Fitting a minibinder to a GntR family transcriptional regulator

An arginine stands on a helix of the target, a bacterial GntR family transcriptional regulator, offering positive charge right beside a valine. Around it lie a proline, several polar side chains and a pair of strands joined by a loop. The binder is a helical protein of 70 residues. All structures and outcomes here are computed predictions, and none comes from an assay.

Target sequence: MSWEIKGDRPVYAQLVEIIGQKIIKNEFPPDSKLPSVRDLAAMAEVNPNTMQKALVELETEGLISSVRTTGKYVTNDVDLIENYKRKLAVKELGAFVRKMKDLGFQVEEIKQLVDKEINDGNSFRN

Starting binder sequence: SEAERINAALFARFQRLMGQVLKLKAEGKDDTAEFDRLLNQGLDIYMDLEDRGDFEAAEGAKQYYTILYQ

In silico complex, binder last:
Amino acid sequence: MSWEIKGDRPVYAQLVEIIGQKIIKNEFPPDSKLPSVRDLAAMAEVNPNTMQKALVELETEGLISSVRTTGKYVTNDVDLIENYKRKLAVKELGAFVRKMKDLGFQVEEIKQLVDKEINDGNSFRN
Amino acid sequence: SEAERINAALFARFQRLMGQVLKLKAEGKDDTAEFDRLLNQGLDIYMDLEDRGDFEAAEGAKQYYTILYQ
């Protein structure tokens, strides 16, 4: 699975989000051993220093931890993972709502657009 | 043991390198080639400690990155 890095934000911050999403999606399962910094940097095609910064941030957030004799692991705290998922969702929604308001949409218009997008995506009969 | 002695020497060298890195950052020189070079050398040692399975030393090394990124 490719790592999509965009030019509009710091690379390390994007790596934090990408790895966090992989944890949420169970691509890095709870309590599983992470690849090394060197391997992760190679997979993402980024500078190892940038990857290290992302991993330190993820550990600060509690999504990963170091185990002295065996390496780095995804947390086994599934409630923490769920809370991180909710935080990410709120962040995405906040950015979306702010952008819609900047374009001049009113709150009720935004709600209607979201409802329509959700229903179109779930349409069974077109 | 020989492995433990090598790992201790690697960690000591890492500490010296990261000491210089943190000094350069404190001086506002964290956008220089010297900073990048020392940071790269330090990370190479950190990755070597990981590869050698000395995760206790690697855990100690990680604390320097926590300070660096504050």
């Amino acid at each position: 699975m490719s790592w999509e890095i965009k030019g509009d934000r710091p690379v390390y911050a994007q790596l934090v989000e990408i790895i966090g999403q992989k944890i949420i999606k169970n691509e890095f399962p709870p309590d599983s051993k992470l690849p090394s910094v060197r391997d992760l940097a190679a997979m993402a095609e980024v500078n190892p220093n940038t990857m290290q910064k992302a991993l330190v941030e993820l550990e600060t957030e509690g999504l990963i931890s170091s185990v002295r004799t065996t390496g780095k692991y995804v947390t086994n705290d599934v409630d923490l993972i769920e809370n991180y998922k909710r935080k990410l969702a709120v962040k995405e929604l906040g950015a979306f709502v702010r952008k819609m308001k900047d374009l001049g949409f009113q709150v009720e218009e935004i709600k209607q657009l979201v409802d329509k997008e959700i229903n179109d995506g779930n349409s069974f009969r077109n | 043991s020989e492995a433990e002695r090598i790992n201790a020497a690697l960690f000591a060298r890492f500490q010296r390198l990261m000491g210089q890195v943190l000094k350069l950052k404190a001086e506002g020189k964290d956008d220089t080639a010297e900073f990048d070079r020392l940071l790269n050398q330090g990370l190479d040692i950190y990755m070597d400690l990981e590869d050698r399975g000395d995760f206790e030393a690697a855990e100690g090394a990680k604390q320097y990155y926590t300070i660096l990124y504050q």

That arginine is R38, and it forms salt bridges with D48 and D51 on the binder's second helix. The same helix reaches the target's V37, P48 and N49, while the third runs past the target's V56 and the loop around R68. Both meet the target's Q52. Each step makes one mutation in the best design so far and is compared with that design.

The first step changes Y to F at position 69, where the binder's tyrosine rests against the target's K53 and V56. The predicted result is a loss in binding. Phenylalanine keeps both neighbors and adds Q52, but elsewhere the binder's D48 loses its salt bridge to R38. The missing hydroxyl may matter at this partly polar patch, though the contacts do not show how. Tyrosine stays.

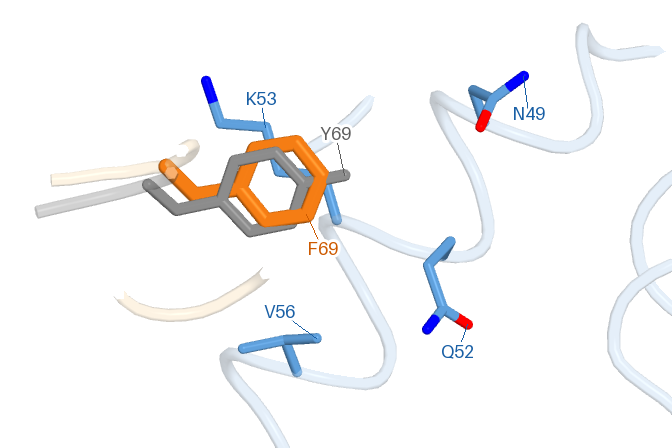
Y to F at position 69 near the target's N49, Q52, K53 and V56, with the old side chain gray, the new one orange and target residues blue. Throughout, dashed lines are the polar contacts of just the one model drawn; the discussion ignores those that don't recur across predictions.

Next comes Y to M at position 65, whose ring lies against the target's Q52. This variant is predicted to be a far weaker binder, and it has no reliable modelled position on the target. A flat, rigid ring probably gives the glutamine a surface that flexible methionine cannot supply. The mutation is dropped.

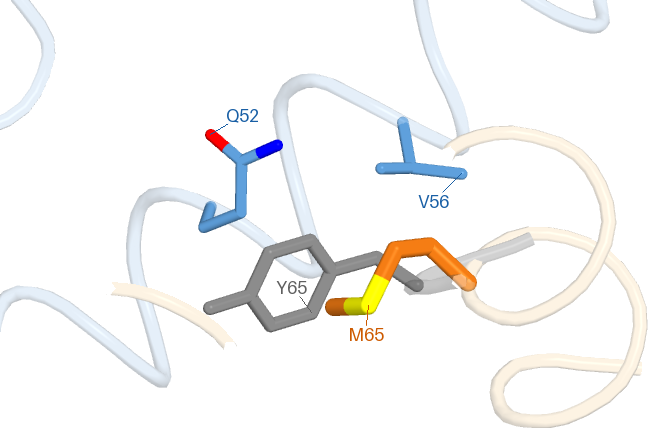
Y to M at position 65, with the target's Q52 and V56.

The next step changes E to Y at position 59. The binder's glutamate sits close to a target glutamate that happens also to be numbered 59. The computed change in binding is a large increase. The tyrosine lies against the target's S66 and R68, and the binder's E56 and K62 gain contact with R68 and S66, respectively. Relief of charge repulsion and new ring packing probably both help, although this mutation cannot separate them. The variant becomes the best design so far, and Y59 is carried forward.

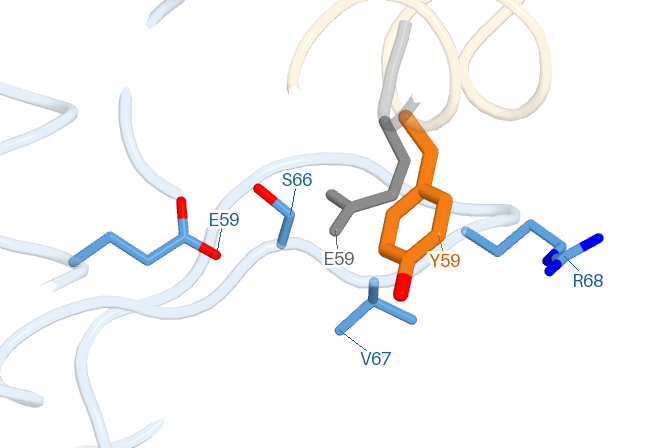
E to Y at position 59, with the target's E59, S66, V67 and R68.

M to P at position 47 replaces a methionine nestled among the target's V37, R38 and P48. Incorporating it is expected to reduce affinity sharply. No trustworthy arrangement of the complex emerges. Proline lacks both methionine's reach and the backbone NH that a helix uses for hydrogen bonding, so it may disturb the packing and the helix together. Methionine stays.

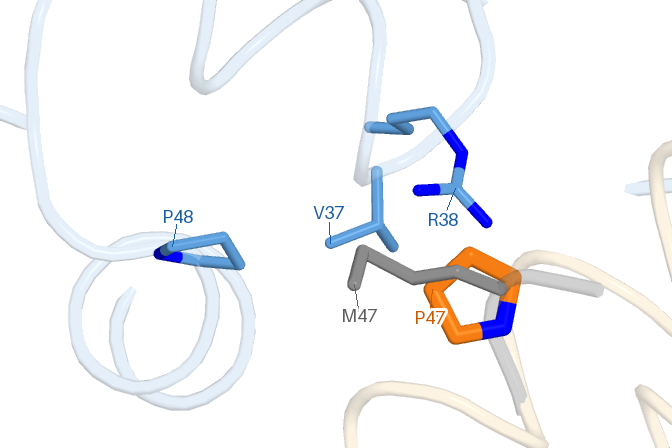
M to P at position 47, laid onto the earlier design's pose, with the target's V37, R38 and P48.

Y to L at position 46 alters a residue that touches the target's V37 and Q52 and hydrogen bonds to its K72. The prediction is a loss in binding. Leucine only grazes Q52. The binder's E50 also loses its contact with S36 and its hydrogen bond to the V37 backbone, and the binder's K62 parts from S66. The large ring seems to steady its neighbors, and it is retained.

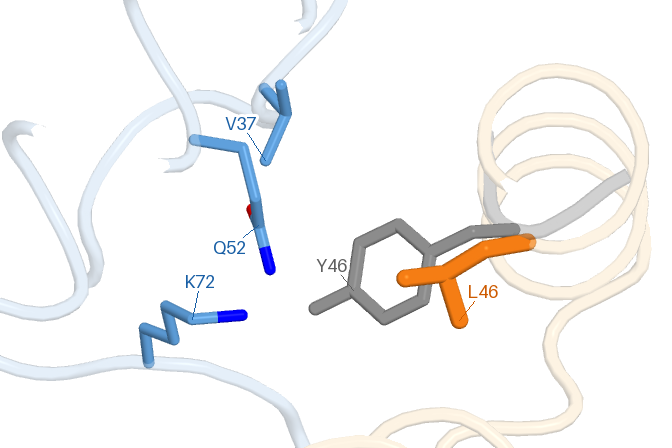
Y to L at position 46, with the target's V37, Q52 and K72.

Another step tries M to Y at position 47, again at the methionine bordered by the target's V37, R38 and P48. The variant is modelled as a much weaker binder, and its placement on the target is uncertain. Tyrosine is compatible with a helix but may be too broad and stiff for this spot. Together with the proline result, this suggests a need for a long, pliable, nonpolar side chain. M47 remains.

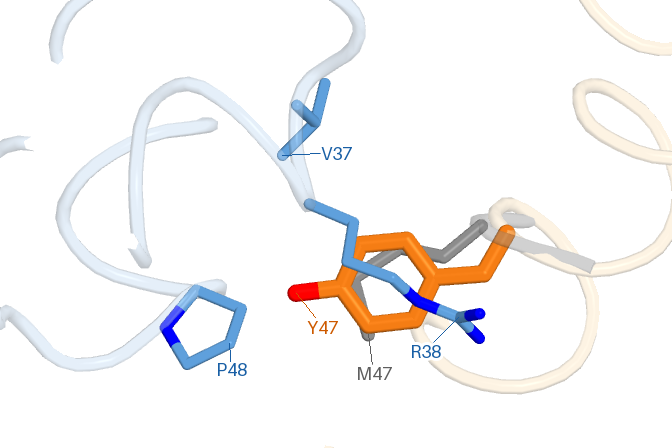
M to Y at position 47, with the target's V37, R38 and P48.

E to D at position 50 shortens a glutamate that touches the target's S36, hydrogen bonds to the backbone of V37 and forms a salt bridge with K72. The predicted change in binding is a decrease. Aspartate merely brushes S36 and V37, making neither polar interaction. Its charge is the same, so the likely problem is reach: it is one methylene shorter. Glutamate is kept.

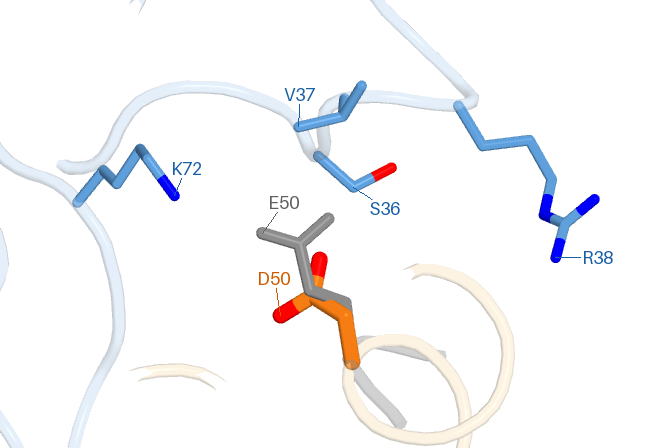
E to D at position 50, with the target's S36, V37, R38 and K72.

E to I at position 50 puts a branched hydrocarbon in place of that same link to the target's S36, V37 and K72. This is expected to reduce affinity greatly. Isoleucine makes no lasting contact with the target. The binder's Y46 also loses its hydrogen bond to K72, F55 its contact with G71, and E56 its packing against R68. Aspartate lacks the length and isoleucine the charge as well, which may explain the larger loss. E50 stays.

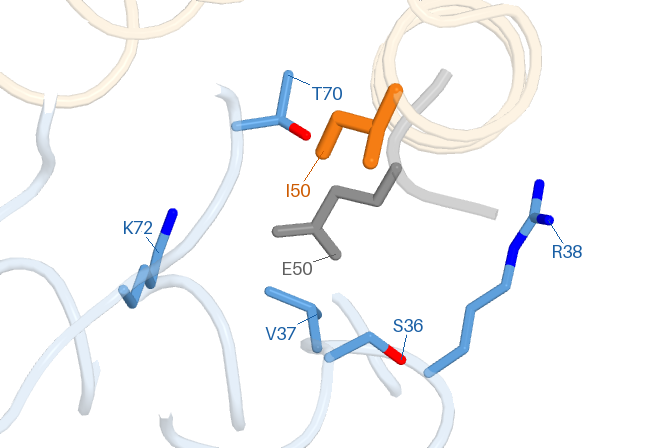
E to I at position 50, with the target's S36, V37, R38, T70 and K72.

Y to I at position 69 removes the ring that leans on the target's K53 and V56. The prediction is a large loss in binding, with no dependable docked structure. Since phenylalanine costs less, the aromatic ring probably does much of the work here, and hydrophobicity alone appears insufficient. Tyrosine is kept.

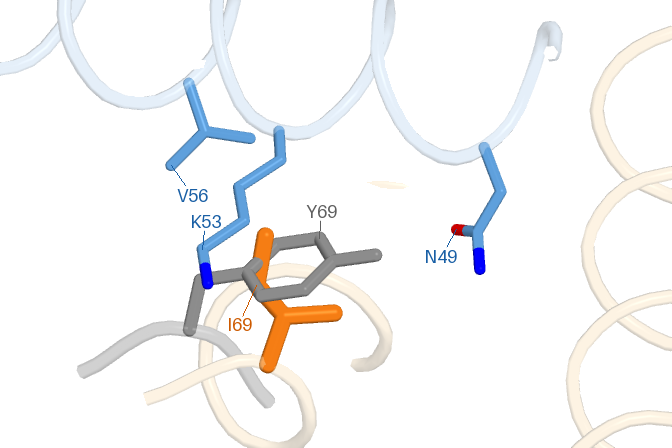
Y to I at position 69, with the target's N49, K53 and V56.

The following step makes E to D at position 56. This binder glutamate meets the target's R68 through packing, a salt bridge and a hydrogen bond between the two backbones. The variant is predicted to bind about equally well. Aspartate preserves all these interactions, perhaps because the long arginine can adjust to a shorter partner. The mutation is not adopted.

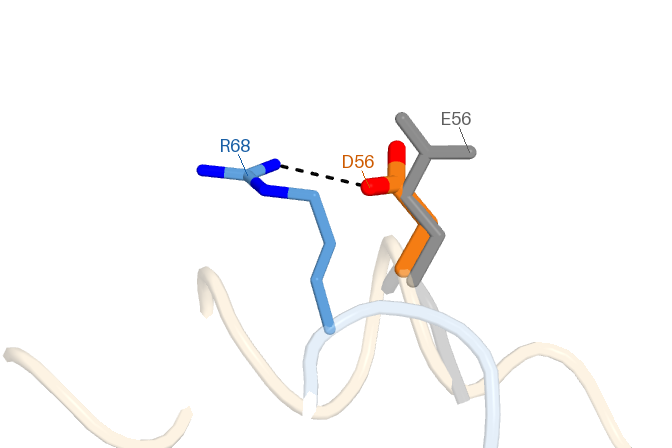
E to D at position 56, with the target's R68.

E to A at position 56 takes the acid away from the target's R68 altogether. The computed change in binding is essentially none. The packing and salt bridge disappear, leaving just the backbone hydrogen bond. All three residues tried here share that bond, so the side chain seems to contribute little: a visible salt bridge need not be a valuable one. The design keeps E56.

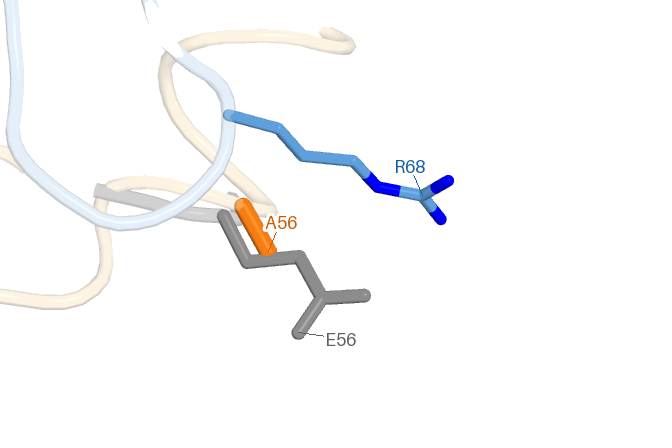
E to A at position 56, with the target's R68.

Y to Q at position 46 exchanges the ring that contacts the target's V37, Q52 and K72 for an amide. Incorporating it is predicted to reduce affinity. Glutamine finds no stable partner on the target. The binder's E50 loses its bonds to the V37 backbone and K72, and the binder's K62 loses S66. As with leucine, the likely cause is the loss of a bulky ring that supports nearby contacts. Y46 stays.

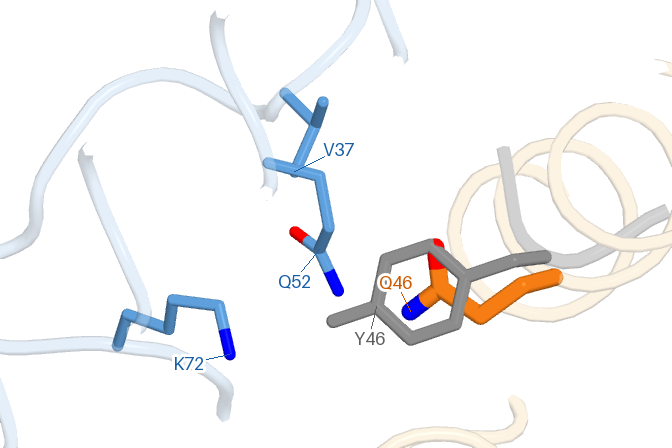
Y to Q at position 46, with the target's V37, Q52 and K72.

L to M at position 43 changes a leucine seated against the target's P48, N49 and Q52. The predicted result is a gain in binding. Methionine has the same neighbors, while the binder's Y69 gains contact with Q52 and Y46 gives up its hydrogen bond to K72. An unbranched chain may fit this surface more closely, but the contacts alone do not explain the gain. M43 joins Y59 in the best design so far.

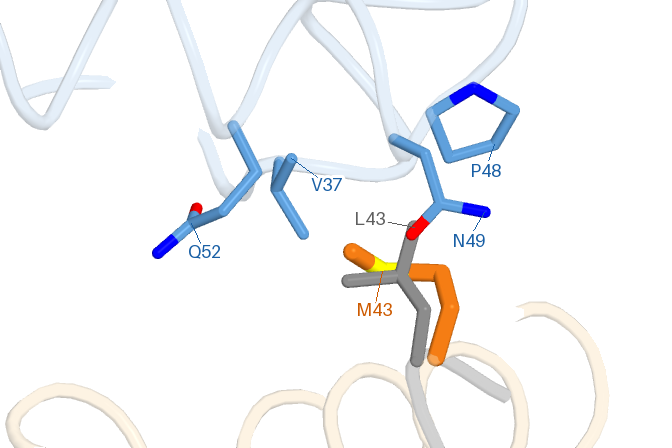
L to M at position 43, with the target's V37, P48, N49 and Q52.

K to N at position 62 replaces a lysine that touches the target's S66 and E59 and forms a salt bridge with the latter. The variant is modelled as a roughly equal binder. Asparagine hydrogen bonds to the target's Q52, E59, S66 and K72. The binder's Y46 regains its bond to K72, while E50 loses its salt bridge there. The new hydrogen bonds may simply offset the lost charge pairs. Lysine is retained.

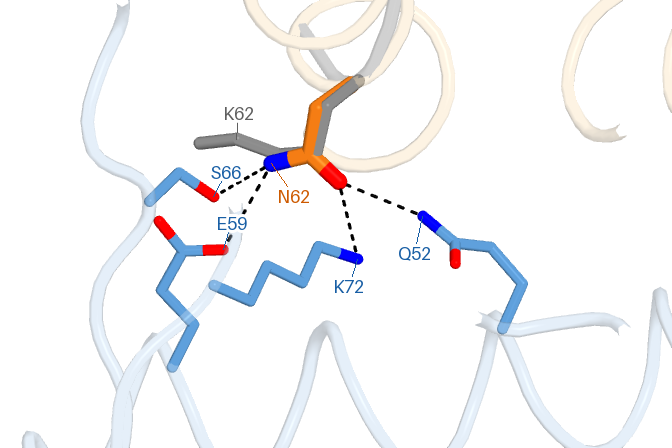
K to N at position 62, with the target's Q52, E59, S66 and K72.

T to I at position 66 alters a binder threonine that only skims the target's V56. The predicted change in binding is negligible. Isoleucine's contact is just as faint. The binder's K62 gains a hydrogen bond to the target's S66, while M47 loses V37 and Y69 loses Q52. The position probably lies too far out for extra hydrocarbon to help, and threonine stays.

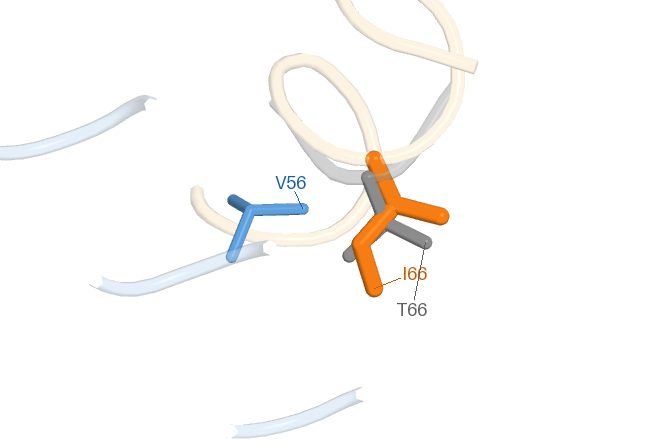
T to I at position 66, with the target's V56.

Y to Q at position 46 is now tried with M43 present, where the tyrosine touches the target's V37 and Q52 without bonding to K72. The mutation is expected to reduce affinity severely. Glutamine again holds no steady contact. The binder's M47 loses V37, and E50 loses S36 and the V37 backbone. Because the tyrosine matters even without its hydrogen bond, its value probably lies mainly in the ring. It is kept.

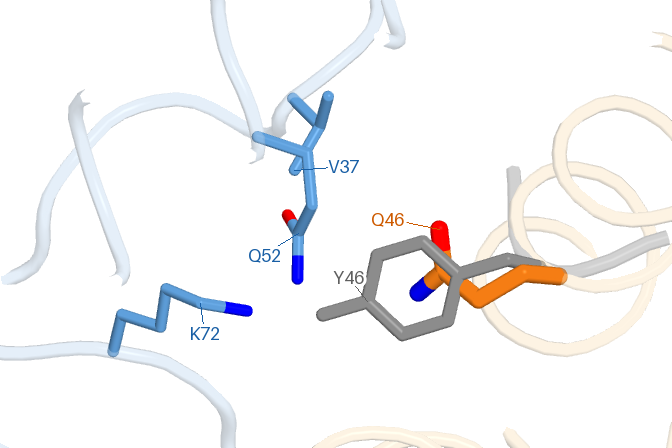
Y to Q at position 46 in the design carrying M43, with the target's V37, Q52 and K72.

The best design overall carries E to Y at position 59 and L to M at position 43. It is predicted to bind far better than the starting design, and its interface is modelled with confidence.

Final binder sequence: SEAERINAALFARFQRLMGQVLKLKAEGKDDTAEFDRLLNQGMDIYMDLEDRGDFEAAYGAKQYYTILYQ

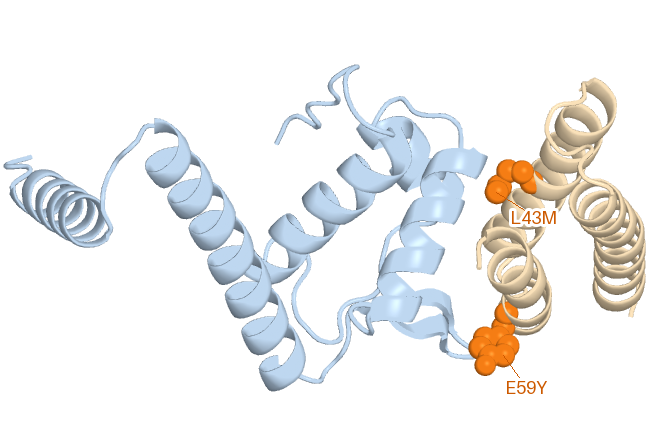
The final complex, with the target pale blue, the binder pale orange and the side chains that differ from the start as orange spheres.

For this target, the predictions favor a binder with methionines at 43 and 47, flanking the target's P48, and a full-length glutamate at 50 to reach its V37 backbone and K72. They favor tyrosines at binder positions 46, 65 and 69, around the target's Q52, and another at 59 against its S66 and R68. The binder's L39 and N40 by N49, D48 and D51 by R38, and F55 by the T69 to G71 stretch also contribute contacts, but remain untested. Binder positions 56, 62 and 66 tolerate the substitutions tried. The predictions disfavor an acid facing the target's E59, proline or tyrosine at binder position 47, a shorter or nonpolar residue at 50, and the loss of the rings at 46, 65 and 69.